# Designing a minibinder for a pectinesterase inhibitor domain

The target is a pectinesterase inhibitor domain-containing protein from the core genistoid legumes; the sequence may represent just one domain.

Target sequence: MKTFNSLSLILSLQILLFMFSTPSSHAKTFLPNDETLISFTCSRTPYPNLCVGSLILYPGSDRVDMWGLAEIMLDHILKIKANKALEKIQQLQKAGTGPNQGLDSCASKYNEILTIDIPKASAAFQKKDRKGAQDGANAAADKATSCETGFPNQLTLENTNMHGVAANAAAIIGRLHDRQ

Starting binder, 68 residues: MFSYFEDMYETLLDNAPYLSKDRLRRILDILKEKYDAGSFPDFDEELDEEDKEYLQMVIDEIEEILAQ

The two are predicted to dock like this:
Amino acid sequence: MKTFNSLSLILSLQILLFMFSTPSSHAKTFLPNDETLISFTCSRTPYPNLCVGSLILYPGSDRVDMWGLAEIMLDHILKIKANKALEKIQQLQKAGTGPNQGLDSCASKYNEILTIDIPKASAAFQKKDRKGAQDGANAAADKATSCETGFPNQLTLENTNMHGVAANAAAIIGRLHDRQ
Amino acid sequence: MFSYFEDMYETLLDNAPYLSKDRLRRILDILKEKYDAGSFPDFDEELDEEDKEYLQMVIDEIEEILAQ
């Protein structure tokens, strides 16, 4: 004997009506001008101009939500800034007249940013551990500040950019809502 | 003295091959609006003269790319 499940049919019709009457929920908060999301997100960071300058030219940043913007910061922007600083440090080491304890300490700090802090933040972020992600980003920011303090006026652009993008990443992460 | 926009020109040159002309036009509009206003709405951070110099370089390059 075969019986129709009229409850299942009613439920299917309800789901279908719901799907037709709801806006697309897969899209970002701000369609179609998602550069507006970048500006809004960056207004909530300690360094809004740096935040916009970091994100607005990054390919695909117009097609993600705020979780995606945080991911771009952790997986790409922080690495870009840390690598630029390390390249400058290496240039100064090659041009120098011998060992420089302040510069070598900066080299060590930026290697730790790249091999410890950013990977820690990214791994925590992928597990939805916002506090762990913020801790990794803030550790990177602190190391950039420590480099500036211990080797002043030589890497100020690089250290200020590194501190700023790391602090901005932590701020964006802190404003994320659960996707549940 | 430094500007948070100082390496934005290099970033544009690196990323431009991966940005559509439509995206570049939208970016251009935003950057021009910020340049003319001296800030974004809700930003406490105003543009100083050095910021405007770097933004002008980026704006000019985007316009050159779009003219091709």

The site is largely helical. Target residues P48, L50, V52, I56 and L57 offer a nonpolar surface, flanked by acidic E35 and D62 and basic K81 and K84.

Every structure and every effect on binding described here comes from computation rather than experiment. Each candidate mutates the running best, initially the starting binder, and is compared with it.

## F43→V/L55→V

Binder loop residue F43 rests against target C42, S43, P48 and V52, while binder L55, in helix 3, has no lasting target contact. What happens when both become valine?

Prediction: The modelled interaction gets much weaker. The binder shifts, and its V43 meets target I10 instead. Valine may be too small to replace the ring, though L55→V could contribute.

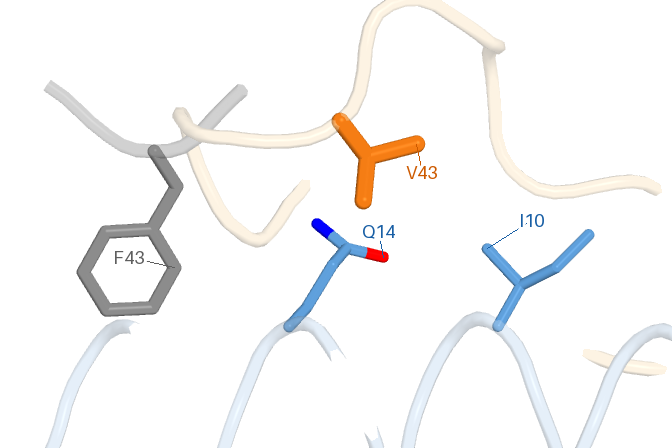
F43→V near target I10 and Q14, with the old binder superimposed on the new pose (old side chain gray, new orange, target blue). Dashes in these pictures mark polar contacts in a single prediction; the text goes by what most predictions agree on, which may be fewer bonds.

## M8→S/R26→K

In binder helix 1, M8 touches target G53 and L57; in helix 2, R26 forms salt bridges with target E35 and D62. How do serine and lysine compare?

Prediction: They are expected to destabilize the complex greatly, and no reliable pose emerges. Lysine keeps the charge but changes the hydrogen-bonding geometry, while serine gives up nonpolar bulk; either could matter.

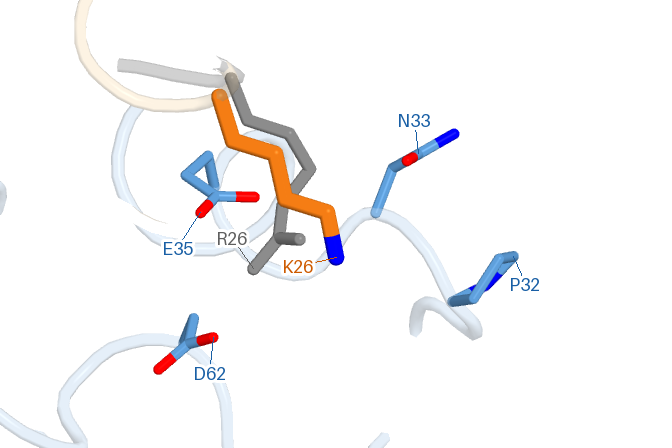
R26→K overlaid on the earlier pose, near target E35 and D62.

## Y4→P/Y9→E

Binder Y4, in the loop before helix 1, contacts target Y47, L50 and T160. Binder Y9, within that helix, has no regular target partner. What do proline and glutamate do?

Prediction: The modelled interface improves, and this candidate becomes the running best. P4 sits against target N49 and L50, although binder F2 loses target T160. Proline may steady the start of the helix, but its effect cannot be separated from glutamate's.

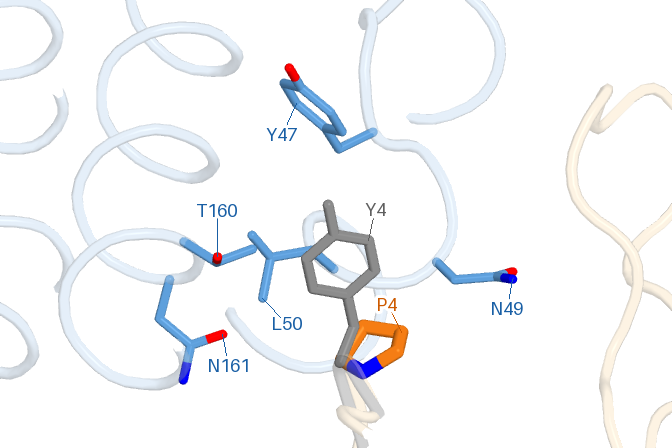
Y4→P beside target Y47, N49, L50 and T160.

## F2→Y/D42→F

In the binder's loops, F2 now touches target T156 and L157, and D42 grazes target S43. What follows from adding a hydroxyl to one and making the other aromatic?

Prediction: Binding is predicted to diminish sharply. Y2 meets target L50, and F42 meets target S39 and V52. Binder F5 and E45 lose contacts around target P48 and N49, suggesting that the new packing disrupts the old.

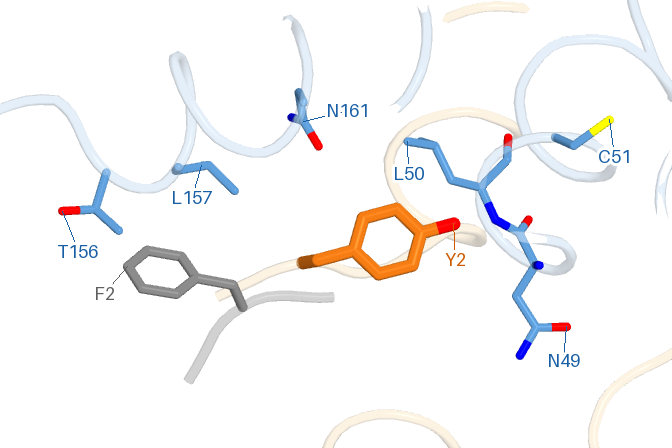
F2→Y with target L50, T156 and L157.

## R23→F/R26→E

Both arginines of binder helix 2 named here pair with target E35 and D62, and R23 also hydrogen-bonds to target S61 and the I56 backbone. How do a ring and an acid fare?

Prediction: The modelled interface deteriorates severely, leaving the binder's placement uncertain. Phenylalanine cannot supply those polar bonds, and glutamate probably repels the acidic patch.

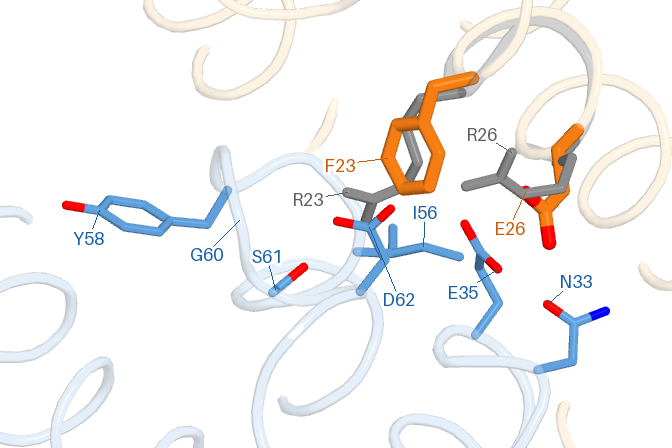
R23→F/R26→E placed on the earlier pose, near target E35, I56, S61 and D62.

## D42→F/F43→V

Binder D42 skims target S43, while neighboring F43 covers target C42, S43, P48, N49 and V52. What if the loop's aromatic ring moves one position earlier?

Prediction: The move is predicted to destabilize the complex greatly. In a shifted pose, F42 reaches target V52, G53 and I56, V43 has no lasting partner, and binder P4 and F5 lose contacts. A ring at 42 apparently cannot substitute for one at 43.

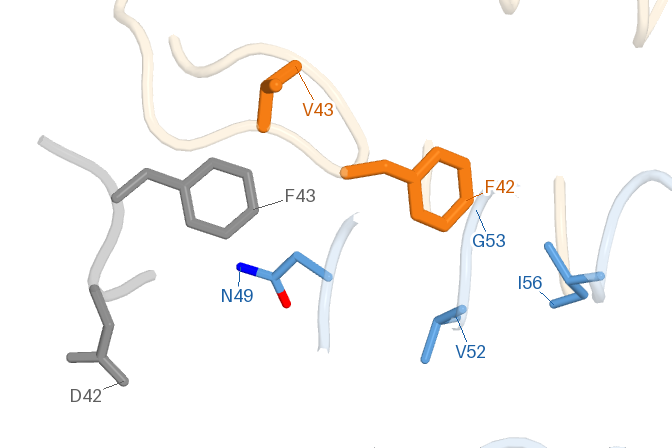
D42→F/F43→V near target V52, G53 and I56, with the old binder superimposed on the new pose.

## K34→M/Q56→K

Neither binder K34 in helix 2 nor Q56 in helix 3 consistently touches the target in the running best. What do methionine and lysine bring?

Prediction: The modelled interaction is essentially unchanged, and neither mutation is kept. M34 only brushes target N49 and V52, K56 remains unengaged, and binder I30 loses target I56. Both mutated positions seem peripheral.

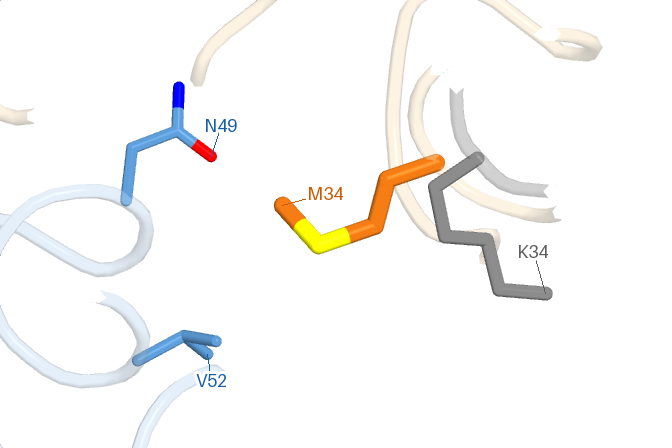
K34→M beside target N49 and V52.

## E45→D/D51→T

Binder loop residue E45 lies against target P48 and N49, hydrogen-bonding to the latter's backbone. Binder D51, in helix 3, lacks a steady target partner. How do aspartate and threonine perform?

Prediction: The modelled interaction becomes far weaker, with no dependable pose. Aspartate may be too short to reach the target backbone, though D51→T could also disturb the binder.

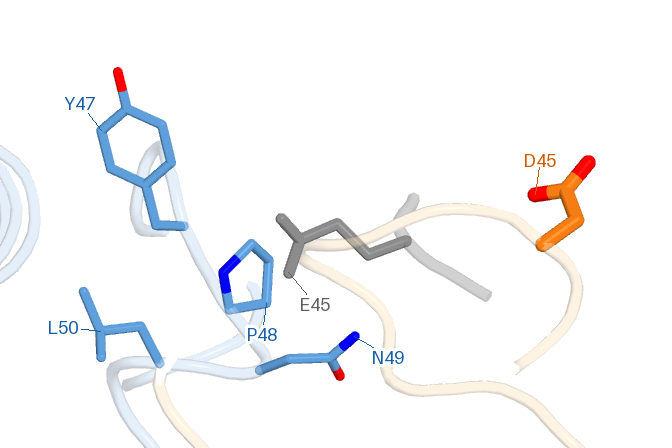
E45→D overlaid on the earlier pose, near target P48 and N49.

## F5→L/R23→V

Binder F5, in helix 1, touches target N49, while R23 bonds with target E35, I56, S61 and D62. What results from making both aliphatic?

Prediction: The pair is predicted to diminish binding greatly, and the binder cannot be placed reliably. Losing arginine's polar network is a plausible cause, although R23 again changes alongside another residue.

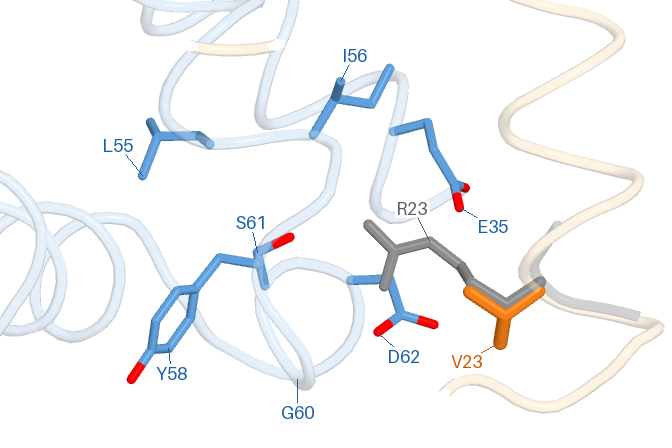
R23→V placed on the earlier pose, near target E35, S61 and D62.

## D7→T/F40→N

Binder D7, in helix 1, forms a salt bridge with target K81, and loop residue F40 leans on target V52. What do neutral polar replacements do?

Prediction: The modelled interface deteriorates markedly, with no trustworthy pose. Losing the charge pair, the nonpolar contact or both could be responsible.

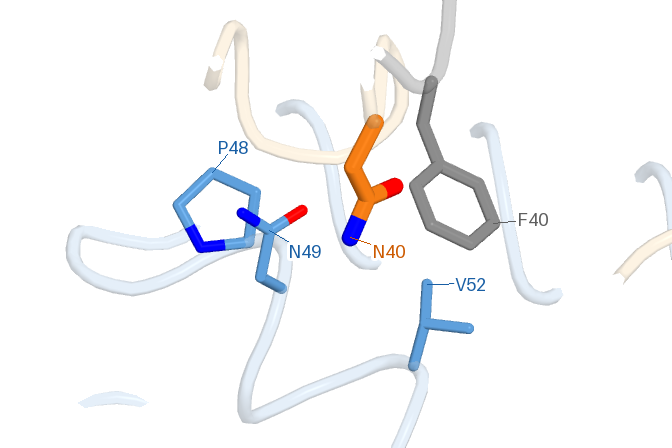
F40→N overlaid on the earlier pose, near target P48, N49 and V52.

## M8→T/F43→I

Binder M8 contacts target G53 and L57, and F43 occupies the patch around target P48 and V52. How do beta-branched side chains fare here?

Prediction: They are expected to destabilize the complex severely, and the pose is unresolved. As with the earlier replacements at these positions, shorter side chains may fail to span the gap.

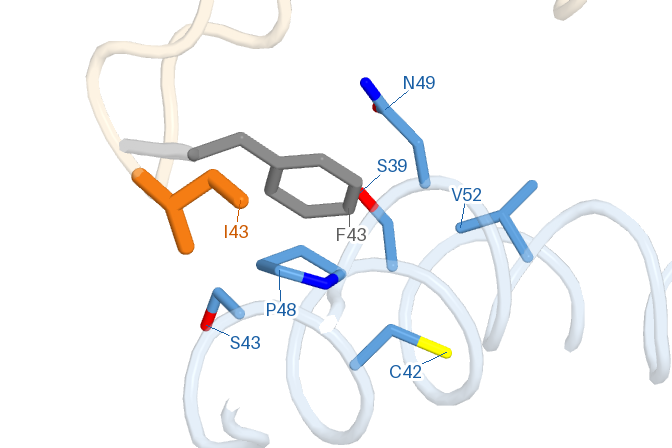
F43→I placed on the earlier pose, near target C42, S43, P48 and V52.

## D7→I/F43→I

Binder D7 pairs with target K81, and F43 touches target C42, S43, P48, N49 and V52. What if both become isoleucine?

Prediction: The modelled interaction gets much weaker. I7 touches target L50, G53, S54 and K81 but cannot form a salt bridge, and binder E10 switches from target K84 to K81. I43 retains only target S43 and P48, suggesting that nonpolar character alone does not replace the ring.

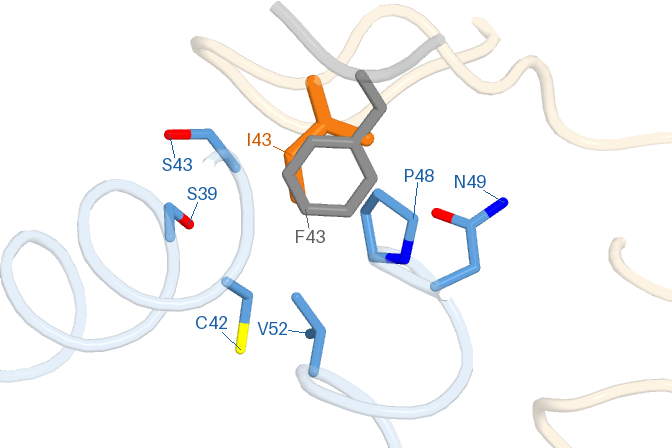
F43→I with target C42, S43, P48 and V52.

## E10→F/E45→K

Binder E10, in helix 1, pairs with target K84, while E45 engages target P48 and N49. What comes of exchanging these acids for a ring and a base?

Prediction: Binding is predicted to diminish steeply, and no clear pose forms. Phenylalanine cannot make the salt bridge and lysine's side chain cannot accept a backbone hydrogen bond, so both may contribute.

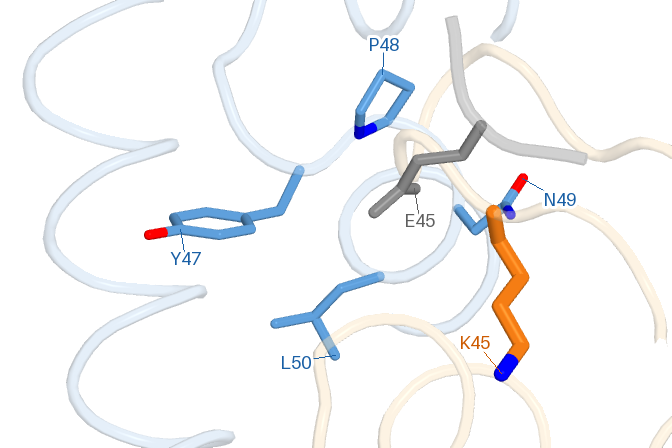
E45→K overlaid on the earlier pose, near target P48 and N49.

## F2→Y/K32→Q

Binder F2 rests on target T156 and L157, while K32, in binder helix 2, makes no persistent target contact. How do tyrosine and glutamine compare?

Prediction: The modelled interaction gets stronger, making this the running best. Y2 touches target L157 and T160 and hydrogen-bonds to target N161. That bond plausibly helps, though K32→Q may too. The result points toward D42→F as the liability in the earlier F2→Y candidate.

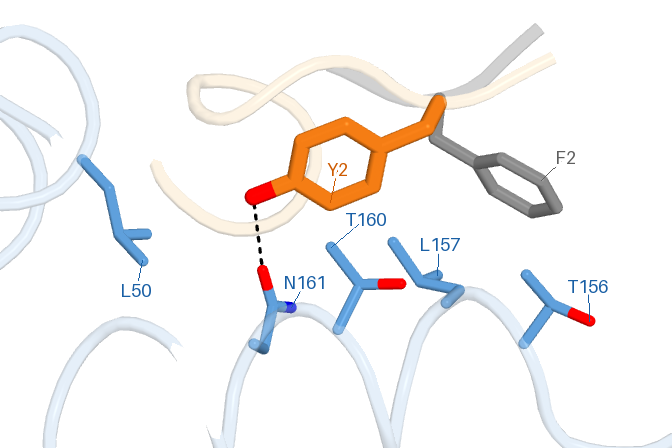
F2→Y beside target L157, T160 and N161.

## D42→F/I62→L

Binder D42 lightly contacts target S43, and I62, in binder helix 3, has no regular target partner. What do phenylalanine and leucine do?

Prediction: The modelled interface deteriorates greatly. F42 meets target V52, G53 and I56 and forms a backbone-to-backbone hydrogen bond with target L50, but binder Y2 and D7 lose their bonds to target N161. Again, the extra ring seems to gain contacts at the expense of others.

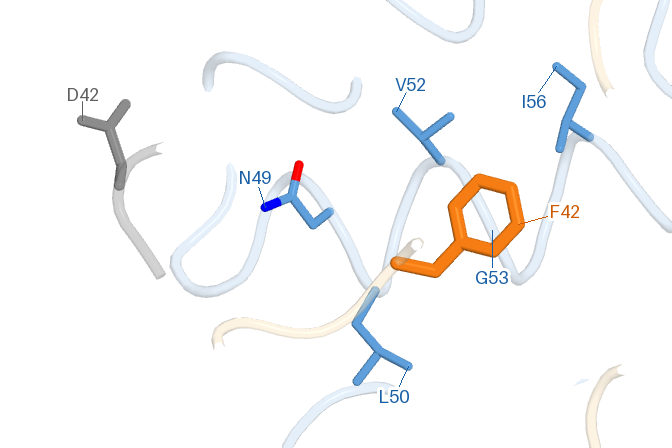
D42→F near target L50, V52, G53 and I56, with the old binder superimposed on the new pose.

## D7→E/P41→K

Binder D7 now pairs with target K81, touches K84 and hydrogen-bonds to N161. Binder loop residue P41 has no lasting target contact. What follows from a longer acid and a lysine?

Prediction: The modelled interaction gets weaker. E7 keeps the same partners and K41 gains none, so the contacts do not explain the decline.

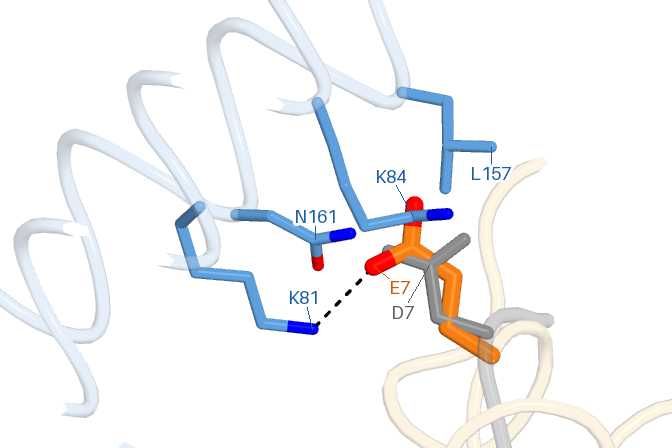
D7→E beside target K81, K84 and N161.

## D7→S/L19→P

Binder D7 engages target K81, K84 and N161, while L19, in the loop after binder helix 1, touches target P59. How do serine and proline fare?

Prediction: They are predicted to destabilize the complex greatly, leaving no reliable pose. Serine removes the charge, and proline may distort the turn between helices.

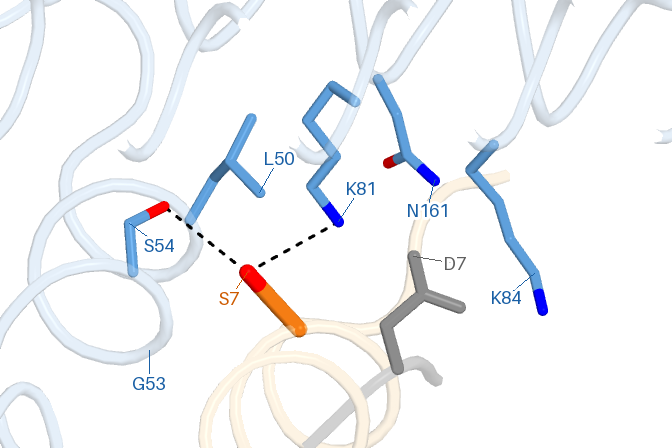
D7→S placed on the earlier pose, near target K81, K84 and N161.

## I30→R/F40→Y

Binder I30, in helix 2, contacts target E35 and I56, and binder F40 contacts target V52. What do larger, more polar side chains do?

Prediction: Binding is expected to diminish sharply. R30 touches target E35 without a salt bridge and loses I56, while Y40 meets target S39 instead of V52. Reduced nonpolar packing is a likely cause.

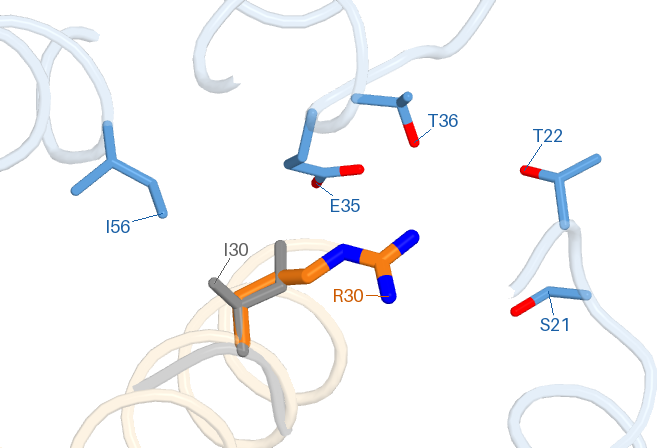
I30→R near target E35 and I56, with the old binder superimposed on the new pose.

## The design carrying F2→Y/Y4→P/Y9→E/K32→Q

The best design overall combines Y4→P/Y9→E with F2→Y/K32→Q. Together they are predicted to boost binding greatly over the start, and the interface is modelled with confidence.

Final sequence: MYSPFEDMEETLLDNAPYLSKDRLRRILDILQEKYDAGSFPDFDEELDEEDKEYLQMVIDEIEEILAQ

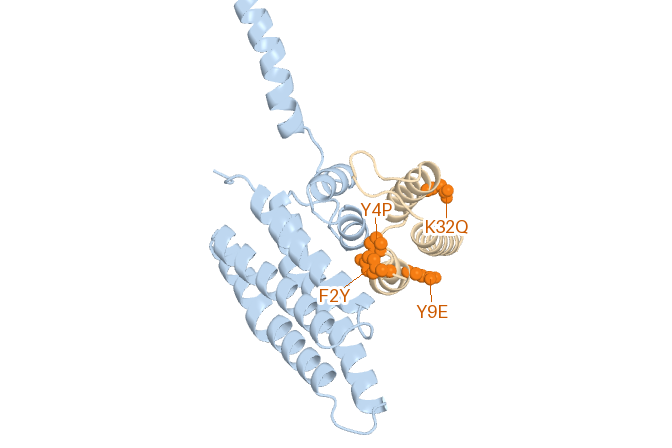
The final complex, with the target pale blue, the binder pale orange and the mutated side chains as orange spheres.

## What this target wants

Because the mutations come in pairs, preferences at single positions are inferences. The predictions favor complementary charges: binder R23 and R26 facing target E35 and D62, and binder D7 and E10 facing target K81 and K84.

Between these patches, they favor substantial nonpolar side chains: binder M8 on target L57, I30 on target I56, F40 on target V52, and especially aromatic F43 around target P48. Binder E45 appears to supply the reach needed for the target's N49 backbone. Near the binder's N terminus, the favored design places tyrosine at 2 to bond with target N161 and proline at 4 against target N49 and L50.

The predictions disfavor shrinking binder M8 or F43, removing the paired charges, and placing phenylalanine at 42, where new contacts repeatedly accompany the loss of established ones.